Client: The target is a STAS/SEC14 domain-containing protein from Haloarculaceae.

Target sequence: MSAETIEDATNYTIEWDDDIEAIVFTWDEYVSGQTFRDACEALLDAIKRKNASKALTDTRSVNAHDAEDQEWLRNDWMPRALDVGLEYSAIVHPDSVIAEMDVESMMDGADPSGAAPFLTSDVAEARQWLGDQ

Starting nanobody, numbered sequentially: QVQLVESGGGSVQAGGSLRLSCAASGYSILDYLFAWFRQAPGKGDERVAVIIPQYEVTNYADSVKGRFTISQDNAKNTVYLQMNSLKPEDTALYYCASLDLLSESTDDKNWGQGTQVTVSS

The predicted pose of the binder on its target:
């Protein structure tokens, strides 16, 4: 297992998984506003530092974002992440969420201008999917 | 506690369109998955569309794919179902449901009261 801790904050953890060449981001506490955006900027800096094209986000413990933060993420942060090379995201959710989506894959992943994430409840599946990209 | 209020049902001739609304109160739609279900007379429930507003990721039942579109308006804390090219077999009571993205059971869904859609030949 080739994992490097990039940052271990109260609200989130950022690691580099050398085996699949992906940033692994885990939310540890709900945040909003500037705290949320500071965490996203830390993630962007990690993506730049590692020249990463792949990210895995684990949201099984924490999942809630303010609507203004989501608009900022979509309209400001995400374009900057794509510009520095991020191409693929996998997001881990509880089994019940994936079951309710009733899908083997929820990806709309062919469009380079808008990346829909790969959604799964299995961390190993997320890692394998990212490794194949 | 999430409370869901559906609106927009009614009667329409085949080929017509309707737009259903599911207004959420109590919490942000960004914390939840939303689904539209329908129950036709004498039939079981069918999940016709689902959305995760946080990612804007959607999925559809084959029976409605290409005709129905699920969407969101975050400022109004509302999820929509646009139903085009309606057919008599789309006649049903339509329910909005939400599931907390942290939930570990599909039984934890919150349900609206339902809104009737009737499509005449």
């Amino acid at each position: 297992m080739s994992a490097e801790t990039i940052e271990d904050a109260t609200n989130y953890t950022i690691e580099w998984d050398d085996d699949i060449e992906a940033i692994v981001f885990t939310w540890d506490e709900y945040v909003s506003g500037q705290t949320f955006r500071d965490a996203c900027e830390a993630l962007l800096d990690a993506i730049k530092r590692k020249n990463a094209s792949k990210a895995l986000t684990d949201t099984r413990s924490v999942n809630a974002h303010d609507a203004e933060d989501q608009e900022w993420l979509r309209n400001d942060w995400m374009p900057r992440a794509l510009d520095v090379g991020l191409e693929y995201s996998a997001i881990v959710h509880p089994d019940s969420v994936i079951a309710e989506m009733d899908v083997e894959s929820m990806m709309d992943g062919a469009d380079p201008s808008g990346a829909a994430p790969f959604l799964t409840s299995d961390v190993a599946e997320a890692r394998q999917w990212l490794g194949d990209q | 506690q999430v409370q869901l209020v559906e609106s927009g049902g009614g009667s329409v001739q085949a080929g017509g369109s309707l737009r259903l609304s599911c207004a959420a109160s109590g919490y942000s739609i960004l914390d939840y998955l939303f689904a539209w279900f329908r129950q036709a007379p004498g039939k079981g429930d069918e999940r016709v569309a689902v959305i995760i507003p946080q990612y804007e990721v959607t999925n559809y039942a084959d029976s409605v794919k290409g005709r129905f579109t699920i969407s969101q308006d975050n400022a109004k804390n509302t999820v929509y179902l646009q139903m085009n090219s309606l057919k008599p077999e789309d006649t049903a009571l339509y329910y909005c449901a939400s599931l907390d993205l942290l939930s570990e059971s599909t039984d934890d869904k919150n349900w609206g009261q339902g809104t009737q859609v009737t499509v005449s030949s």

Consultant: Every structure and binding outcome here is a computer prediction, not a measurement.

Client: Is E104D likely to gain or lose affinity for the target?

Consultant: Likely neither; affinity probably holds. The binder's Glu104, in CDR3, only grazes the target's Ser96, and aspartate does the same. Shortening an acid that is hardly engaged seems to matter little. The starting design stays as the template.

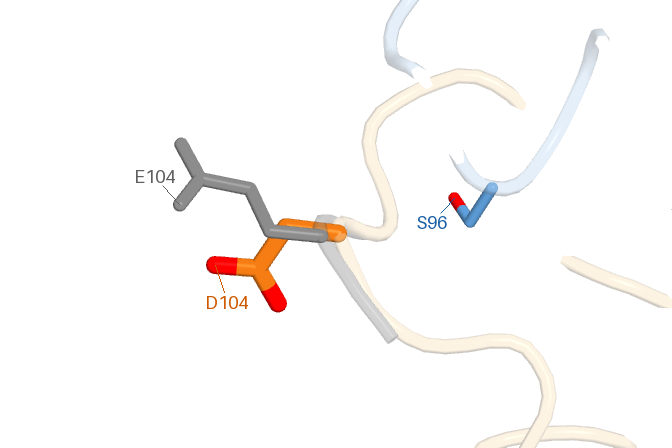
The E104D swap near the target's Ser96, with the old side chain gray, the new one orange and target residues blue. Each close-up shows one of several predicted models, with close polar atoms joined by dashes; only those that persist from model to model count as bonds in the text.

Client: Suppose I claim that L101Y binds better than the template. Do you agree?

Consultant: I disagree; it is predicted to bind far worse. Leu101 in CDR3 rests against the target's Asn63, His93 and Val97. Tyrosine yields no reliable bound structure, so I can only infer that this spot suits leucine's shape better than a long, rigid ring.

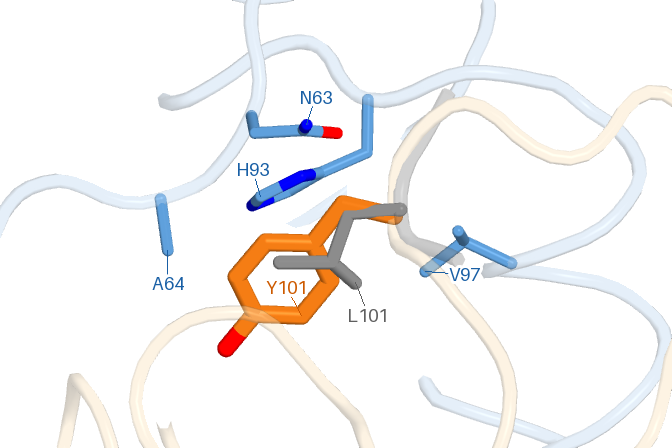
The L101Y swap with the target's Asn63, Ala64, His93 and Val97.

Client: L33R would impair recognition of the target. True?

Consultant: True, predicted recognition is severely impaired. Leu33 in CDR1 lies against Val97, Glu100 and Met101 on a target helix. Arginine might seem a partner for that glutamate, but no convincing complex emerges. Putting a charge beside valine and methionine probably costs more than any pairing could repay.

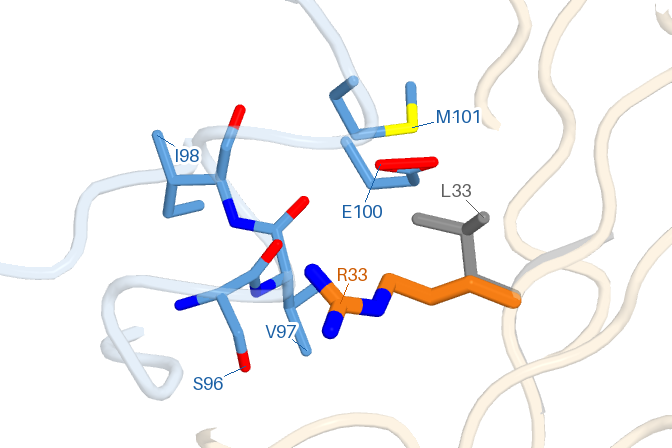
L33R laid onto the template's pose, with target residues Ser96 through Ile98, Glu100 and Met101.

Client: Which way is affinity likely to move with S103H?

Consultant: Sharply down, by prediction. The binder's Ser103 makes a backbone hydrogen bond with the target's Ser96, and with histidine the binding arrangement becomes uncertain. A backbone bond needs the chains to approach closely, which a bulky ring may prevent.

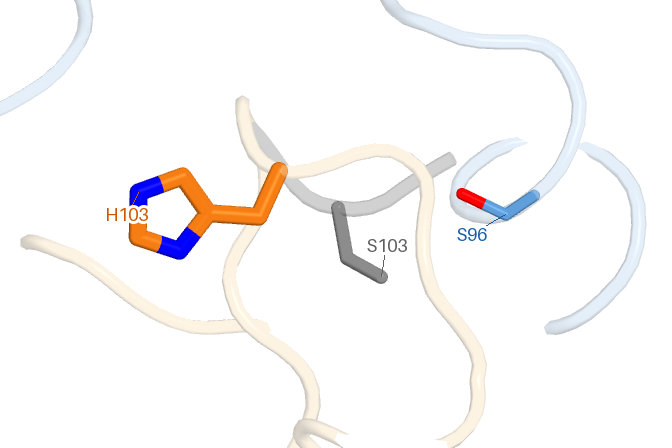
S103H laid onto the template's pose, beside the target's Ser96.

Client: My next claim is that Y55W+L101P is a better binder. Agree or disagree?

Consultant: Disagree; it is expected to bind worse. Tyr55 in CDR2 nestles among the target's Ile91, His93, Pro117 and Leu119 and hydrogen-bonds to His93. Tryptophan lacks its hydroxyl, while proline removes the Leu101 side chain and constrains CDR3. The candidate has no dependable placement, and either swap could be responsible.

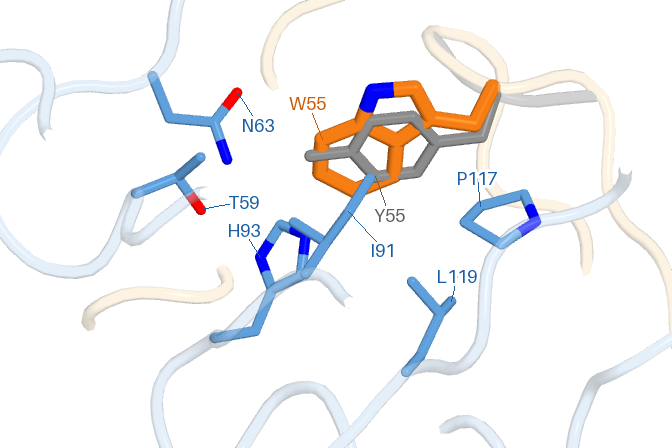
Y55W laid onto the template's pose, with the target's Thr59, Asn63, Ile91, His93, Pro117 and Leu119.

Client: Is it true that L30I would harm recognition?

Consultant: Not true; modelled recognition stays steady. Leu30 in CDR1 touches the target's Ala67 and Gln70. Isoleucine keeps both and adds His65, with no evident benefit. Either of these similarly sized hydrophobic side chains appears to serve, and the template is unchanged.

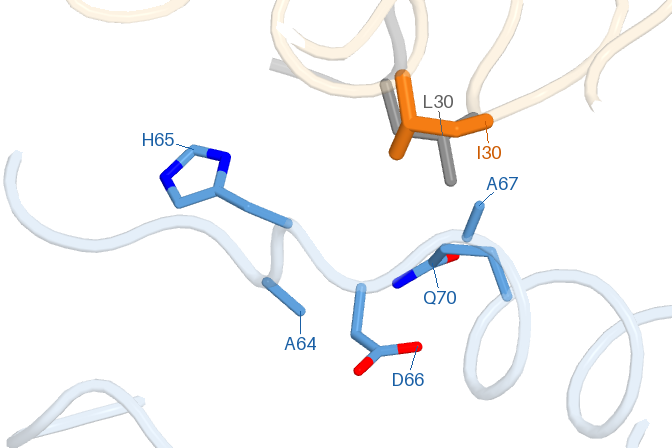
The L30I swap with target residues Ala64 through Ala67 and Gln70.

Client: Should D100G gain or lose affinity?

Consultant: It is likely to lose a great deal. The binder's Asp100 only brushes the target's Val97, yet the glycine candidate cannot be placed with confidence. The contacts don't explain that. Perhaps aspartate helps organize CDR3, or glycine leaves the loop too flexible.

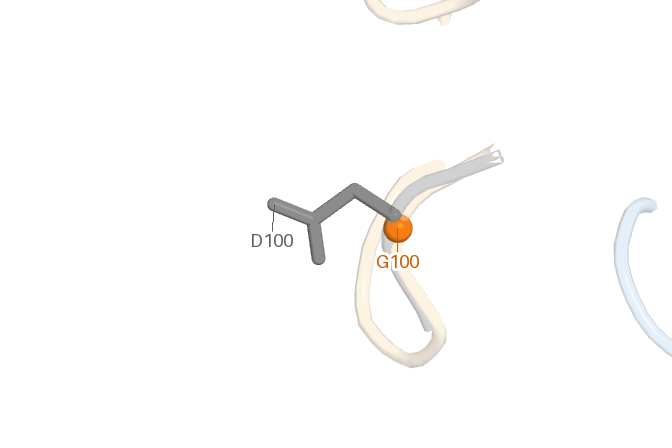
D100G laid onto the template's pose, with no target residue close enough to be drawn.

Client: Would you agree that L30M+L101A outbinds the template?

Consultant: No, its computed binding is far worse, with no trustworthy complex. Methionine makes the binder's contact with the target's Ala67 and Gln70 more flexible, and alanine removes most of the side chain that meets Asn63, His93 and Val97. I suspect the lost Leu101 packing, but this pair doesn't separate the two swaps.

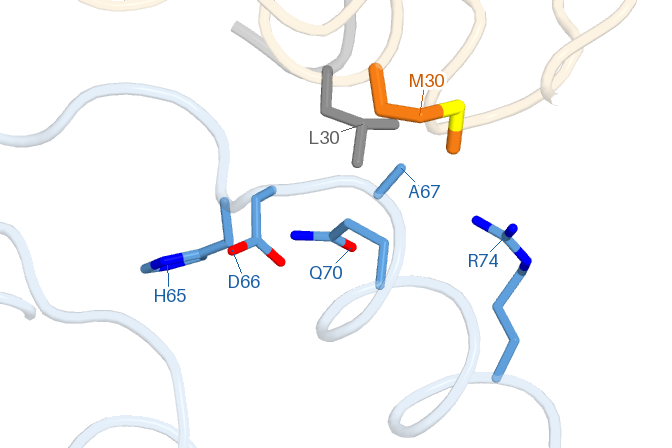
The L30M swap with target residues His65 through Ala67, Gln70 and Arg74.

Client: E56D+L102Y would impair recognition. True or not?

Consultant: Not true; recognition is predicted to improve. Asp56 in CDR2 keeps the salt bridge that glutamate makes with the target's Arg74. In CDR3, Leu102 touches the target's Ser61, Val62 and Asn63; tyrosine gives up Ser61 but also reaches Thr59, Ala64 and His93.

Elsewhere, the binder's Pro53 and Gln54 gain backbone hydrogen bonds with Arg74, and its Leu30 meets the target's Glu71, while its Asp31 leaves Ala64. The broader ring may cover the target loop better, and the shorter acid may draw CDR2 closer, so neither gets sole credit. This candidate becomes the template.

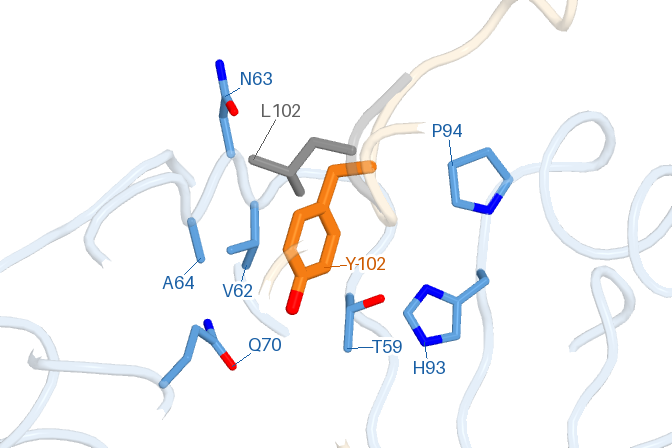
L102Y, with the old binder laid onto the new pose, beside the target's Thr59, Val62, Asn63, Ala64, Gln70, His93 and Pro94.

Client: What is the likely effect of Q54L on affinity?

Consultant: A likely gain. The binder's Gln54 has a backbone hydrogen bond with the target's Arg74, whereas leucine instead settles against the target's Gln70 and Met78. Covering that methionine with a nonpolar side chain plausibly outweighs the bond. Leu54 joins the template.

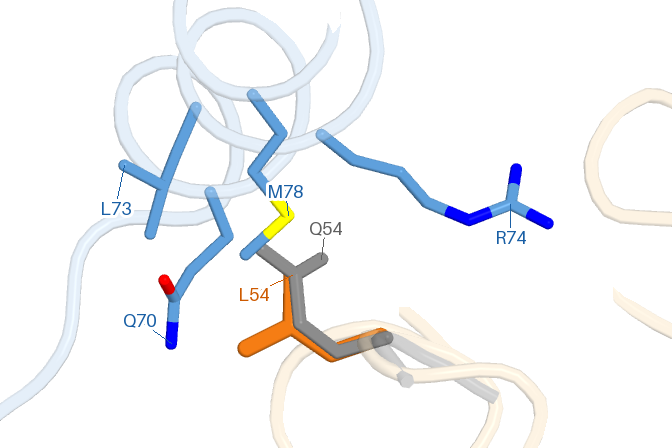
The Q54L swap with the target's Gln70, Leu73, Arg74 and Met78.

Client: I propose that L99F binds better than this template. Agreed?

Consultant: No, the prediction is weaker binding. Leu99 in CDR3 sits on the target's Ser96 and Val97, and phenylalanine extends to Glu100. But the binder's Thr106 and Lys109 stop packing against that glutamate, and its framework Glu46 comes near the target's Glu104, a like charge. The ring may crowd its neighbors, and new contacts with the target's Pro94 and Val103 apparently don't compensate. Leu99 stays.

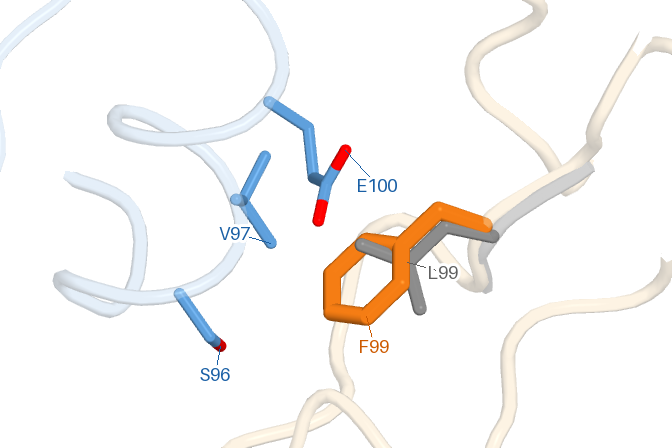
The L99F swap with the target's Ser96, Val97 and Glu100.

Client: Is it fair to say D31G would impair recognition?

Consultant: No, computed recognition improves. In the current template, Asp31 in CDR1 hydrogen-bonds to the target's His65 and touches Ala67 as well. Glycine holds His65 through a backbone hydrogen bond. The binder's Leu54 gains packing on the target's Leu73 and a backbone bond with Arg74, although its Tyr102 loses a bond to Gln70. Removing the side chain may let the loops seat more closely. Gly31 is carried forward.

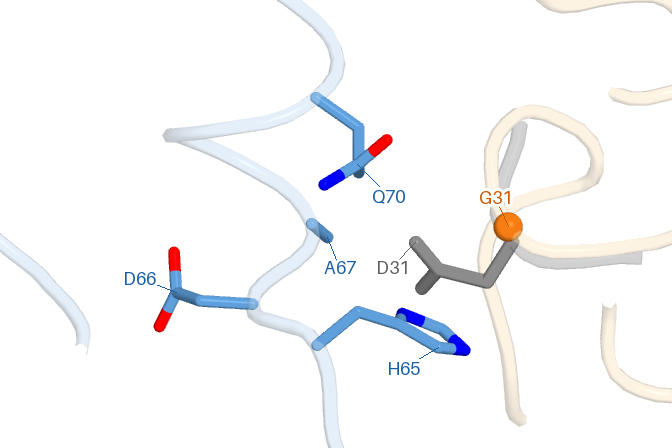
The D31G swap with target residues His65 through Ala67 and Gln70.

Client: Does Y55S stand to gain or lose affinity?

Consultant: It is expected to lose heavily. The binder's Tyr55 now contacts the target's Met78, Ile91, His93, Pro117 and Leu119, and still hydrogen-bonds to His93. Serine scarcely reaches Pro117. The nanobody shifts, and its Tyr32, Leu54 and Leu99 lose packing on the target's His65, Arg74 and Val97, respectively. That suggests the ring anchors the whole arrangement, which a hydroxyl alone cannot do.

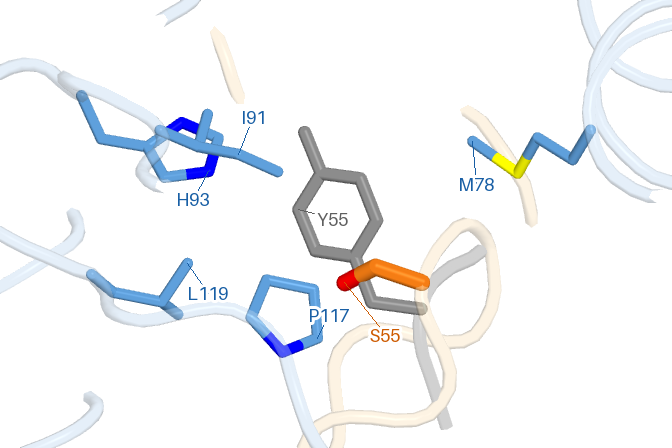
The Y55S swap with the target's Met78, Ile91, His93, Pro117 and Leu119.

Client: Say I claim L30P+E104Q is the better binder. Your view?

Consultant: I disagree; modelled binding is worse. Like Leu30, proline touches the target's Gln70, Glu71 and Arg74. The binder's Gln104 rests on the target's Pro94, which glutamate only skims. The binder's Ser28 gains a hydrogen bond to Glu71, but its Leu54 loses the backbone bond with Arg74. Proline might strain CDR1, though these contacts don't settle which swap hurts. Neither is kept.

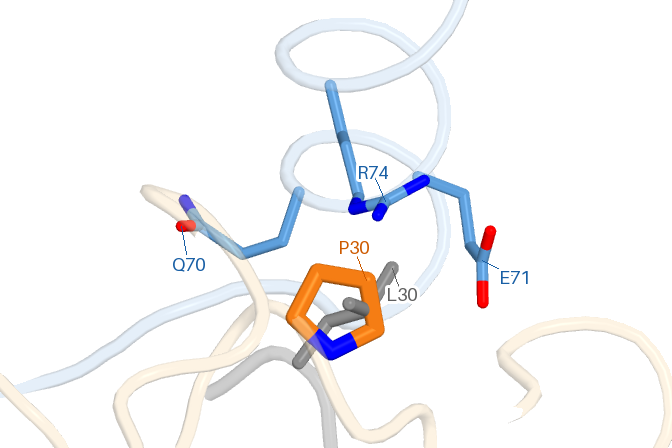
The L30P swap with the target's Gln70, Glu71 and Arg74.

Client: D56W would impair recognition. Is that true?

Consultant: True, and the predicted damage is large. Tryptophan replaces the salt bridge between the binder's Asp56 and the target's Arg74 with packing on Arg74, Ala110, Asp111 and Pro112. The binder's Val57 also reaches the target's Met101. Since both glutamate and aspartate form that bridge, I infer that the negative charge is worth more here than extra surface.

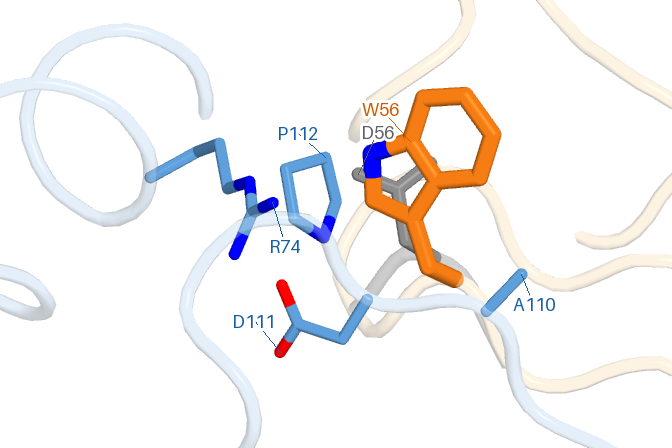
The D56W swap with the target's Arg74, Ala110, Asp111 and Pro112.

Client: Which design comes out best overall?

Consultant: The template carrying D31G+Q54L+E56D+L102Y. It is predicted to bind far better than the starting nanobody, with a confidently modelled interface.

Final sequence: QVQLVESGGGSVQAGGSLRLSCAASGYSILGYLFAWFRQAPGKGDERVAVIIPLYDVTNYADSVKGRFTISQDNAKNTVYLQMNSLKPEDTALYYCASLDLYSESTDDKNWGQGTQVTVSS

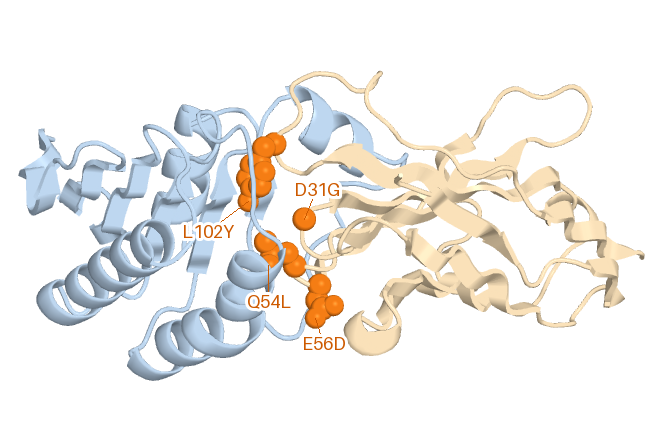
The final complex, with the target pale blue, the binder pale orange and the side chains that differ from the start as orange spheres.

Client: So what does this target want from a binder?

Consultant: In CDR2, the predictions favor tyrosine at 55, filling the site around the target's Ile91, His93 and Leu119. Beside it they favor leucine at 54 against Leu73 and Met78, and an acid at 56 paired with Arg74.

Along the target's Ser96 to Met101 stretch, they favor leucines at binder positions 33 and 99 and a small serine at 103. The binder's Arg47 and Lys109 form salt bridges with Glu100 there, though neither is varied. Around the target's His65 and His93, they favor glycine at 31, the original Asp100 and Leu101, and tyrosine at 102, whose benefit is seen only together with Asp56. Binder position 30 tolerates leucine or isoleucine, and 104 either acid.

The swaps to avoid, on these predictions, put arginine at 33, rings at 99, 101 or 103, or glycine at 100, or they remove the ring at 55 or the charge at 56. Added bulk alone is a poor guide, because this target seems to favor close backbone approach and side chains matched to each site.